The surface the binder covers on its target, a non-specific serine/threonine protein kinase from Peptoniphilus, is mostly helical, with an acidic stretch beside a largely hydrophobic one. The binder is a nanobody, numbered sequentially along its chain rather than by an antibody scheme. Every structure and every effect on binding here is computed, not measured.

Target sequence: MKVIKLNIPKEPQFFSSVRLLTSGLLMSYQLDFDQIEDVKAAVNEGLNIAMKHDCSLDIDLEYRISEEKVEIEISGFCPNVTDETSEETELAKTIINCLVDESRIEEDKLQLIINLV

Starting nanobody: QVQLQESGGGLVQAGGSLRLSCAASEHIFNNYGLGWFRQAPGKEREFVAAIGRSGDSTYYADSVKGRFTISRDNAKRTQYLQMSSLKPEDTAVYYCAAALYARMLRNPLLIDYWGQGTQVTVSS

Modelled complex:
């Protein structure tokens, strides 16, 4: 298992860097172009959700890559605020759930799972 | 302005084959995943198949796997649904659809563009 960690400020100018890293990490695995674009879109939606939260200044991303799956964990959410819903947040969750094999949305983080086999 | 245009529907005997076509505008064809839904009388519109923008990824409803094949022809800016081993249960209006990503085509609420529909009738 390989683990890659990234910490960025909660500023939109760094989102393209996250997308580039995601592309670069996934290009050497058995994912086609459409699948890599799906994962990048899901990560971007996760970053957009985290930007709506103001109880932390940073976003932490952790990529855990094994032969069977890629796990991506995105933090920077406020505790106890995940019970609030808006139409924008619910749409983002719906999009994420369509784009990856599994997603879990917790009070302080989002976990994405992409199966490699 | 017509953005998605279906053709190729008709009457076919059970066990037969049909190929549906959906011509897409340049913008939609180049920037969207494409797919098909169908709606039988009195039922909700259901997902049939989807193909990614690059053509690498395809997805099928369980009820059509192994019988239907989705494809793209870049020169004609057209997607195709090749239907084989047709059953009376496949009788429906078939709609071409587009969404930004092919996996989003499984959820009709995420569809950006719909075609007008083409009737497929499978007689026993």
């Amino acid at each position: 298992m390989k683990v890659i960690k990234l910490n960025i400020p909660k500023e939109p100018q760094f989102f393209s860097s996250v997308r580039l890293l995601t592309s670069g990490l996934l290009m050497s695995y058995q994912l086609d172009f459409d699948q890599i674009e799906d994962v990048k879109a899901a990560v971007n939606e996760g970053l957009n959700i985290a930007m709506k939260h103001d109880c932390s200044l940073d976003i932490d991303l952790e990529y855990r890559i094994s032969e069977e799956k890629v796990e991506i964990e995105i933090s920077g959410f406020c505790p106890n605020v995940t019970d609030e819903t808006s139409e924008e947040t619910e749409l983002a969750k719906t999009i994420i759930n369509c784009l990856v094999d599994e997603s879990r949305i917790e009070e302080d983080k989002l976990q994405l799972i992409i199966n490699l086999v | 302005q017509v953005q998605l245009q279906e053709s190729g529907g008709g009457l076919v005997q059970a066990g037969g084959s049909l190929r549906l076509s959906c011509a897409a505008s340049e913008h939609i064809f180049n920037n969207y995943g494409l797919g098909w839904f169908r709606q039988a009388p009195g039922k909700e519109r259901e997902f049939v198949a989807a193909i990614g923008r690059s053509g690498d990824s395809t997805y099928y409803a369980d009820s059509v796997k192994g019988r239907f094949t989705i494809s793209r022809d870049n020169a004609k800016r057209t997607q195709y649904l090749q239907m084989s081993s047709l059953k009376p249960e496949d009788t429906a209006v078939y709609y071409c659809a587009a969404a930004l990503y092919a996996r989003m085509l499984r959820n009709p609420l995420l569809i950006d563009y719909w075609g007008q529909g083409t009737q497929v009738t499978v007689s026993s």

## Variant 1: L109I

Against the target, the L109I variant is predicted to perform far better than the starting design, and the replacement is kept. The starting nanobody cannot be placed reliably on the target, and the new CDR3 isoleucine makes no lasting contact with it. Its beta-branched side chain may help shape the loop, but the contacts do not explain the gain.

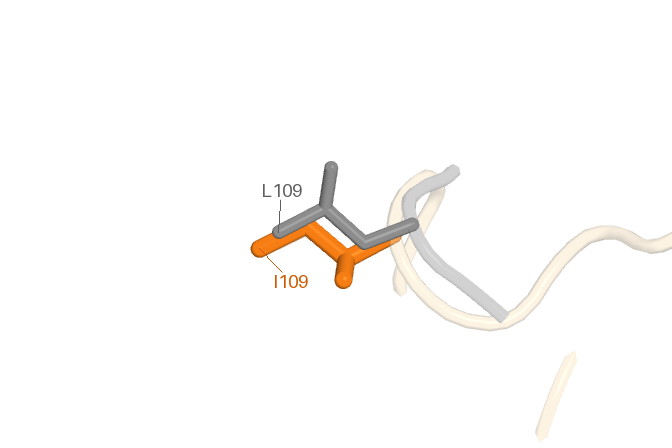
L109I, with no target residue near enough to draw; in close-ups the old side chain is gray, the new one orange and target residues blue. These views use one predicted model apiece and draw its polar contacts as dashes; only those that persist from model to model count as bonds in the text.

## Variant 2: S54R

The way I see it, S54R in CDR2 is a predicted loss for binding. Serine hydrogen-bonds to target D34 through both backbone and side chain, whereas arginine gives that up to lie against target F33. Binder D56 also ends up near the like-charged D34, and binder N107 leaves target C98. The disturbed hold on D34 is the likely cost.

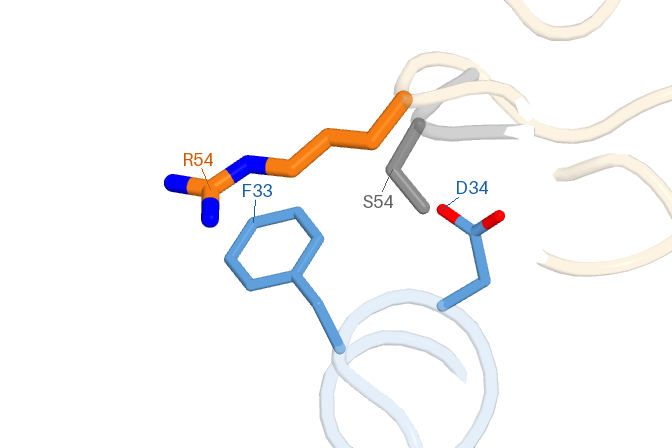
S54R beside target F33 and D34.

## Variant 3: S57R

S57R, also in CDR2, is expected to leave the nanobody binding less tightly. Serine hydrogen-bonds to target D32 and, through its backbone, to D34. Arginine makes a salt bridge with D32 and a hydrogen bond to target Q35, but the backbone bonds from binder positions 54 and 57 to D34 disappear, as does the contact of binder N107 with target C98. Complementary charge apparently cannot pay for those losses.

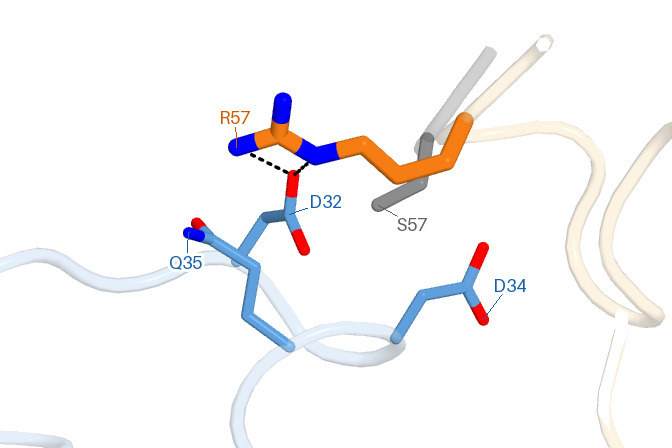
S57R with target D32, D34 and Q35.

## Variant 4: S54Y

The S54Y variant is modelled as performing worse than the best design so far. A bulky ring replaces the small hydroxyl side chain that bonds to target D34. Losing that bond may matter in this version of the loop, but the complex is too uncertain to show what tyrosine does instead.

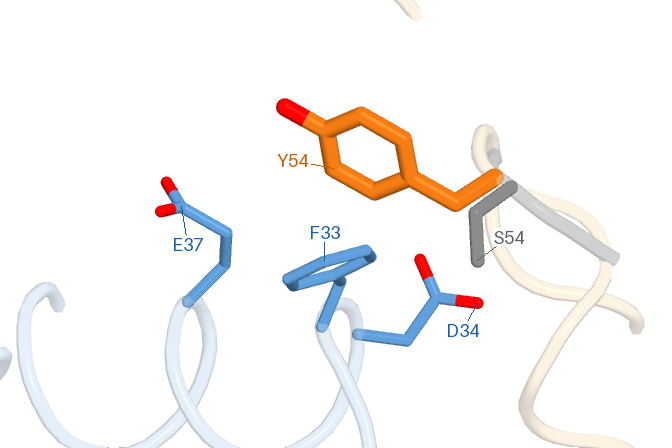
S54Y near target F33, D34 and E37.

## Variant 5: G55Y

I read G55Y as a large loss for predicted binding. This CDR2 glycine only grazes target D34, and the variant has no dependable placement. I suspect the turn needs glycine's backbone freedom or lacks room for a ring.

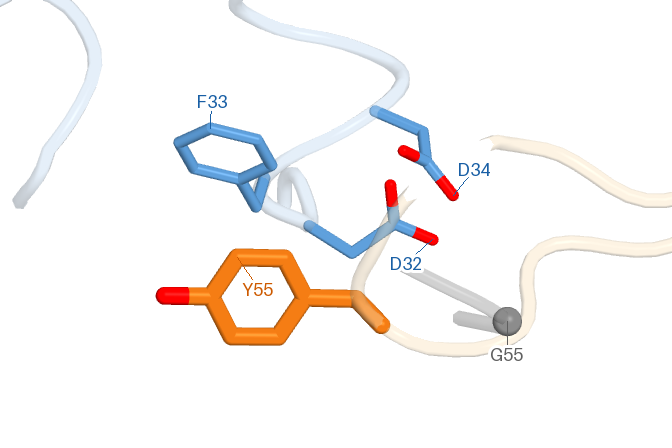
G55Y overlaid on the earlier design's pose, with target D32, F33 and D34.

## Variant 6: R103Y and L110N

Together, R103Y and L110N in CDR3 are expected to leave the nanobody binding much less tightly. Binder R103 lies against target D38, L99 and V100, bonds to the backbone of C98 and V100, and forms a salt bridge with target D101. Binder L110 rests on target T94, I95 and C98. The new contacts are uncertain. A polar asparagine may suit that greasy patch poorly, though neither replacement is tested alone.

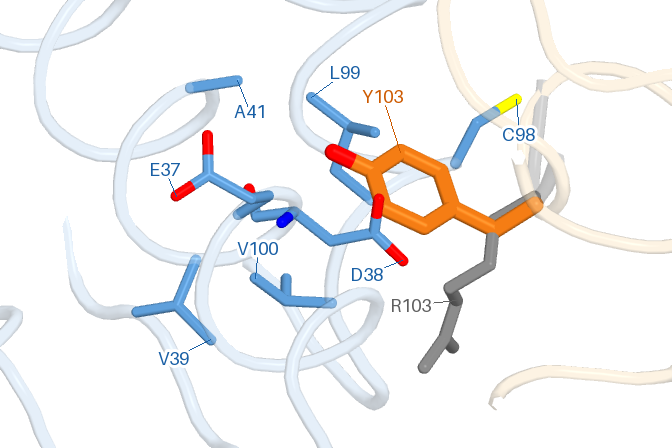
R103Y superimposed on the earlier pose, with target residues including D38, C98, L99 and V100.

## Variant 7: D56S, S57G and R103E

Against the target, the variant with D56S, S57G and R103E is predicted to perform far worse than the best design so far. It removes a like-charge pairing between binder D56 and target D32, but also the serine hydroxyl that bonds to D32, and it reverses the charge facing target D38 and D101. Repulsion and a looser CDR2 are both plausible, with no trustworthy structure to decide between them.

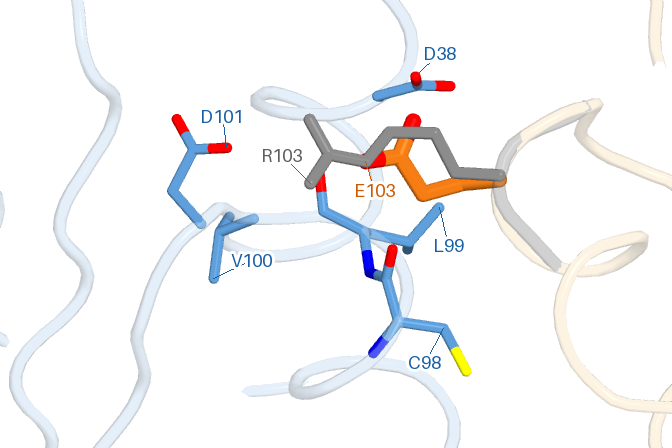
R103E laid over the earlier pose, with target D38, C98, L99, V100 and D101.

## Variant 8: S57P, M104L and N107D

To my eye, S57P, M104L and N107D add up to a large predicted loss. Beforehand, M104 and N107 in CDR3 touch target L99 and C98 respectively; afterwards the nanobody's position is unclear. Proline has no amide hydrogen to offer target D34, which makes it a suspect, but the blame cannot be assigned.

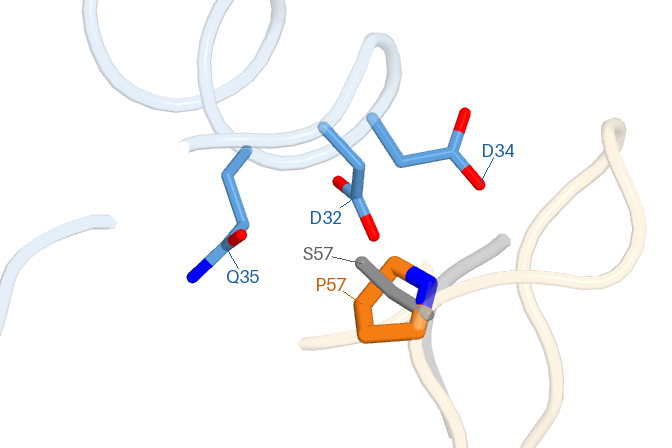
S57P beside target D32, D34 and Q35.

## Variant 9: S57G

S57G alone is expected to leave the nanobody binding much less tightly, and no clear binding mode emerges. Glycine could in principle keep the backbone bond to target D34, but it has no side chain to rest against D34 or bond to D32, and it may loosen the loop. This replacement could by itself account for the loss in variant 7.

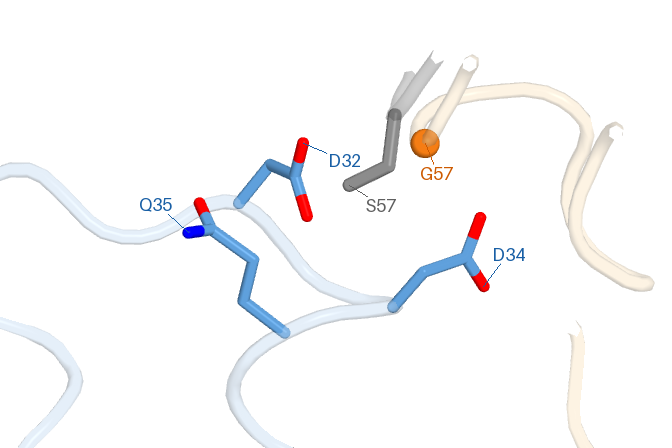
S57G with target D32, D34 and Q35.

## Variant 10: S54D

The S54D variant is computed to perform far worse than the best design so far. A hydroxyl that bonds to target D34 becomes a carboxylate. The new geometry is unresolved, but repulsion from this acidic stretch is the natural inference.

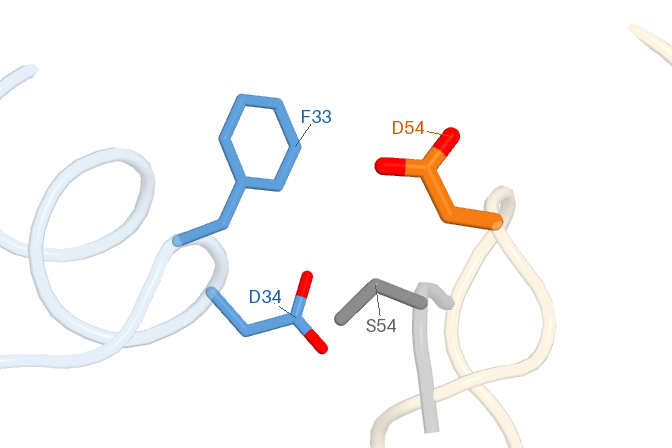
S54D next to target F33 and D34.

## Variant 11: Y101R and L110F

As I see it, Y101R with L110F is a loss for modelled binding. Y101 in CDR3 lies across target E37, A41 and L99, spanning the acidic and hydrophobic stretches. Arginine may be a poor substitute for that ring, or phenylalanine may crowd target I95 and C98. The complex is too poorly defined to say.

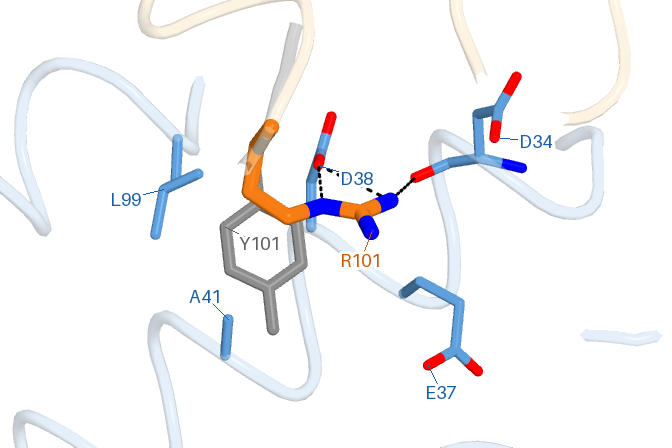
Y101R among target D34, E37, D38, A41 and L99.

## Variant 12: S54Y, D56L and S57A

S54Y, D56L and S57A together are expected to leave the nanobody binding more tightly, and all are carried forward. Each position keeps its backbone bond to target D34. Y54 now leans on target F33 and D34, L56 covers D32 without the former charge conflict, and A57 stays against D34, while binder L110 loses touch with target T94.

Since S54Y alone was unfavorable, context matters. Relief of repulsion may help, and alanine may restrain the loop as glycine cannot, but the gain belongs to the set.

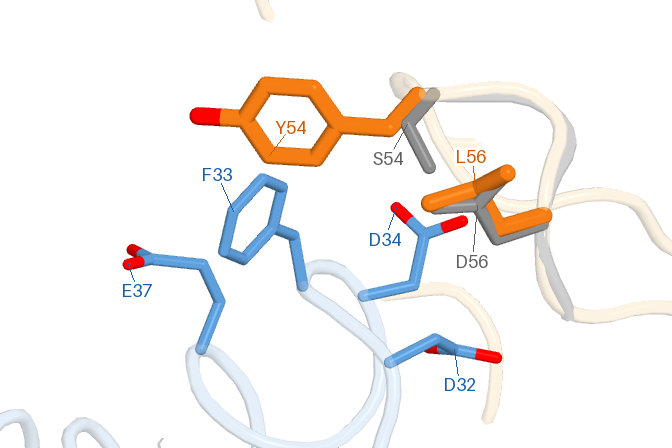
D56L and S54Y with target D32, F33, D34 and E37.

## Variant 13: Y54N and R103G

Against the target, the variant with Y54N and R103G is predicted to outperform the best design so far, and it takes that place. Asparagine keeps the backbone bond to target D34 and adds hydrogen bonds to D34 and E37, as a neutral amide readily can with carboxylates. Glycine surrenders arginine's extensive contacts, including the salt bridge to target D101, and bonds through its backbone to D38. Binder R53 also gains a salt bridge with E37. The loops may now sit better on the acidic helix, though either replacement could be responsible.

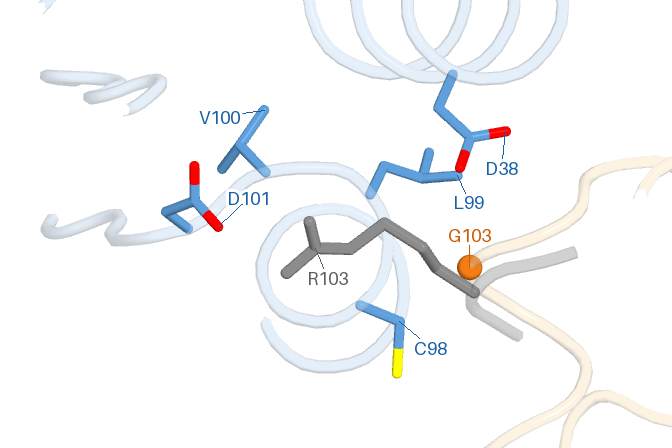
R103G with target D38, C98, L99, V100 and D101.

## Variant 14: N54G, A57F and R106L

I take N54G, A57F and R106L to be a large predicted loss. They remove the amide that bonds to target D34 and E37, add bulk beside D34, and replace the CDR3 arginine that bonds to the backbone of target C98. Any of these could hurt, and the variant cannot be positioned with confidence.

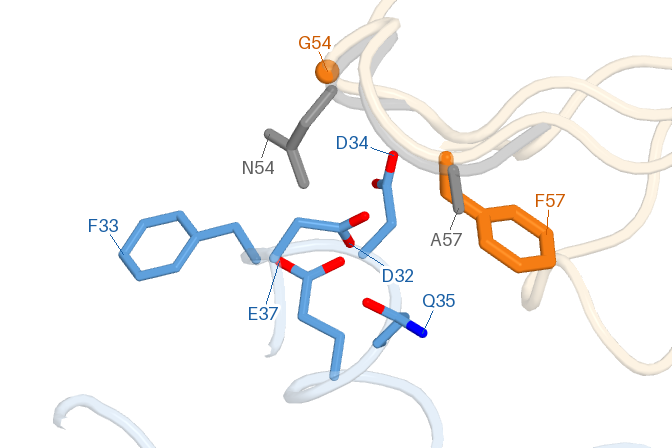
N54G and A57F overlaid on the earlier pose, with target D32, F33, D34, Q35 and E37.

## Variant 15: M104L

M104L is expected to leave the nanobody binding more tightly, and it is kept. Both side chains nestle against target I95 and L99, so the contacts alone do not explain the gain. The less flexible leucine may fit this hydrophobic patch better. That hints that M104L was not the trouble in variant 8, although the surrounding sequence differs.

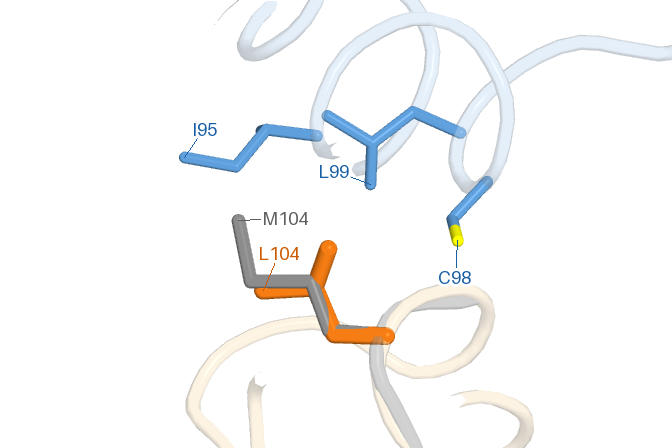
M104L beside target I95, C98 and L99.

## What the target wants

The best design overall is variant 15, predicted to bind far better than the start and with a confidently modelled interface. It carries S54N, D56L, S57A, R103G, M104L and L109I.

Final nanobody: QVQLQESGGGLVQAGGSLRLSCAASEHIFNNYGLGWFRQAPGKEREFVAAIGRNGLATYYADSVKGRFTISRDNAKRTQYLQMSSLKPEDTAVYYCAAALYAGLLRNPILIDYWGQGTQVTVSS

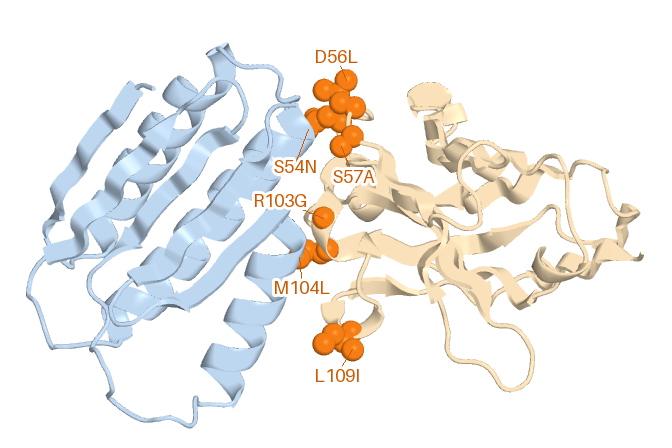
The whole final complex, with the target pale blue, the binder pale orange and side chains that differ from the start as orange spheres.

The predictions favor a binder that meets the acidic stretch largely with its backbone: positions 53, 54, 56 and 57 bond to target D34, and A102 and G103 to target D38. Around those bonds, the favored combination has R53 paired with target E37, a neutral hydrogen-bond donor at 54, glycine at 55, an uncharged residue at 56 and a small side chain at 57.

On the hydrophobic side, they favor leucines at binder positions 104 and 110 over target I95, C98 and L99, with the ring of binder Y101 bridging both stretches. Binder R106 and N107 hold target C98, and isoleucine at 109 appears to help indirectly.

They argue against an acid at 54, a ring at 55, glycine at 57, and arginine at 54 or 57, where an attractive charge comes at the expense of backbone bonds to target D34.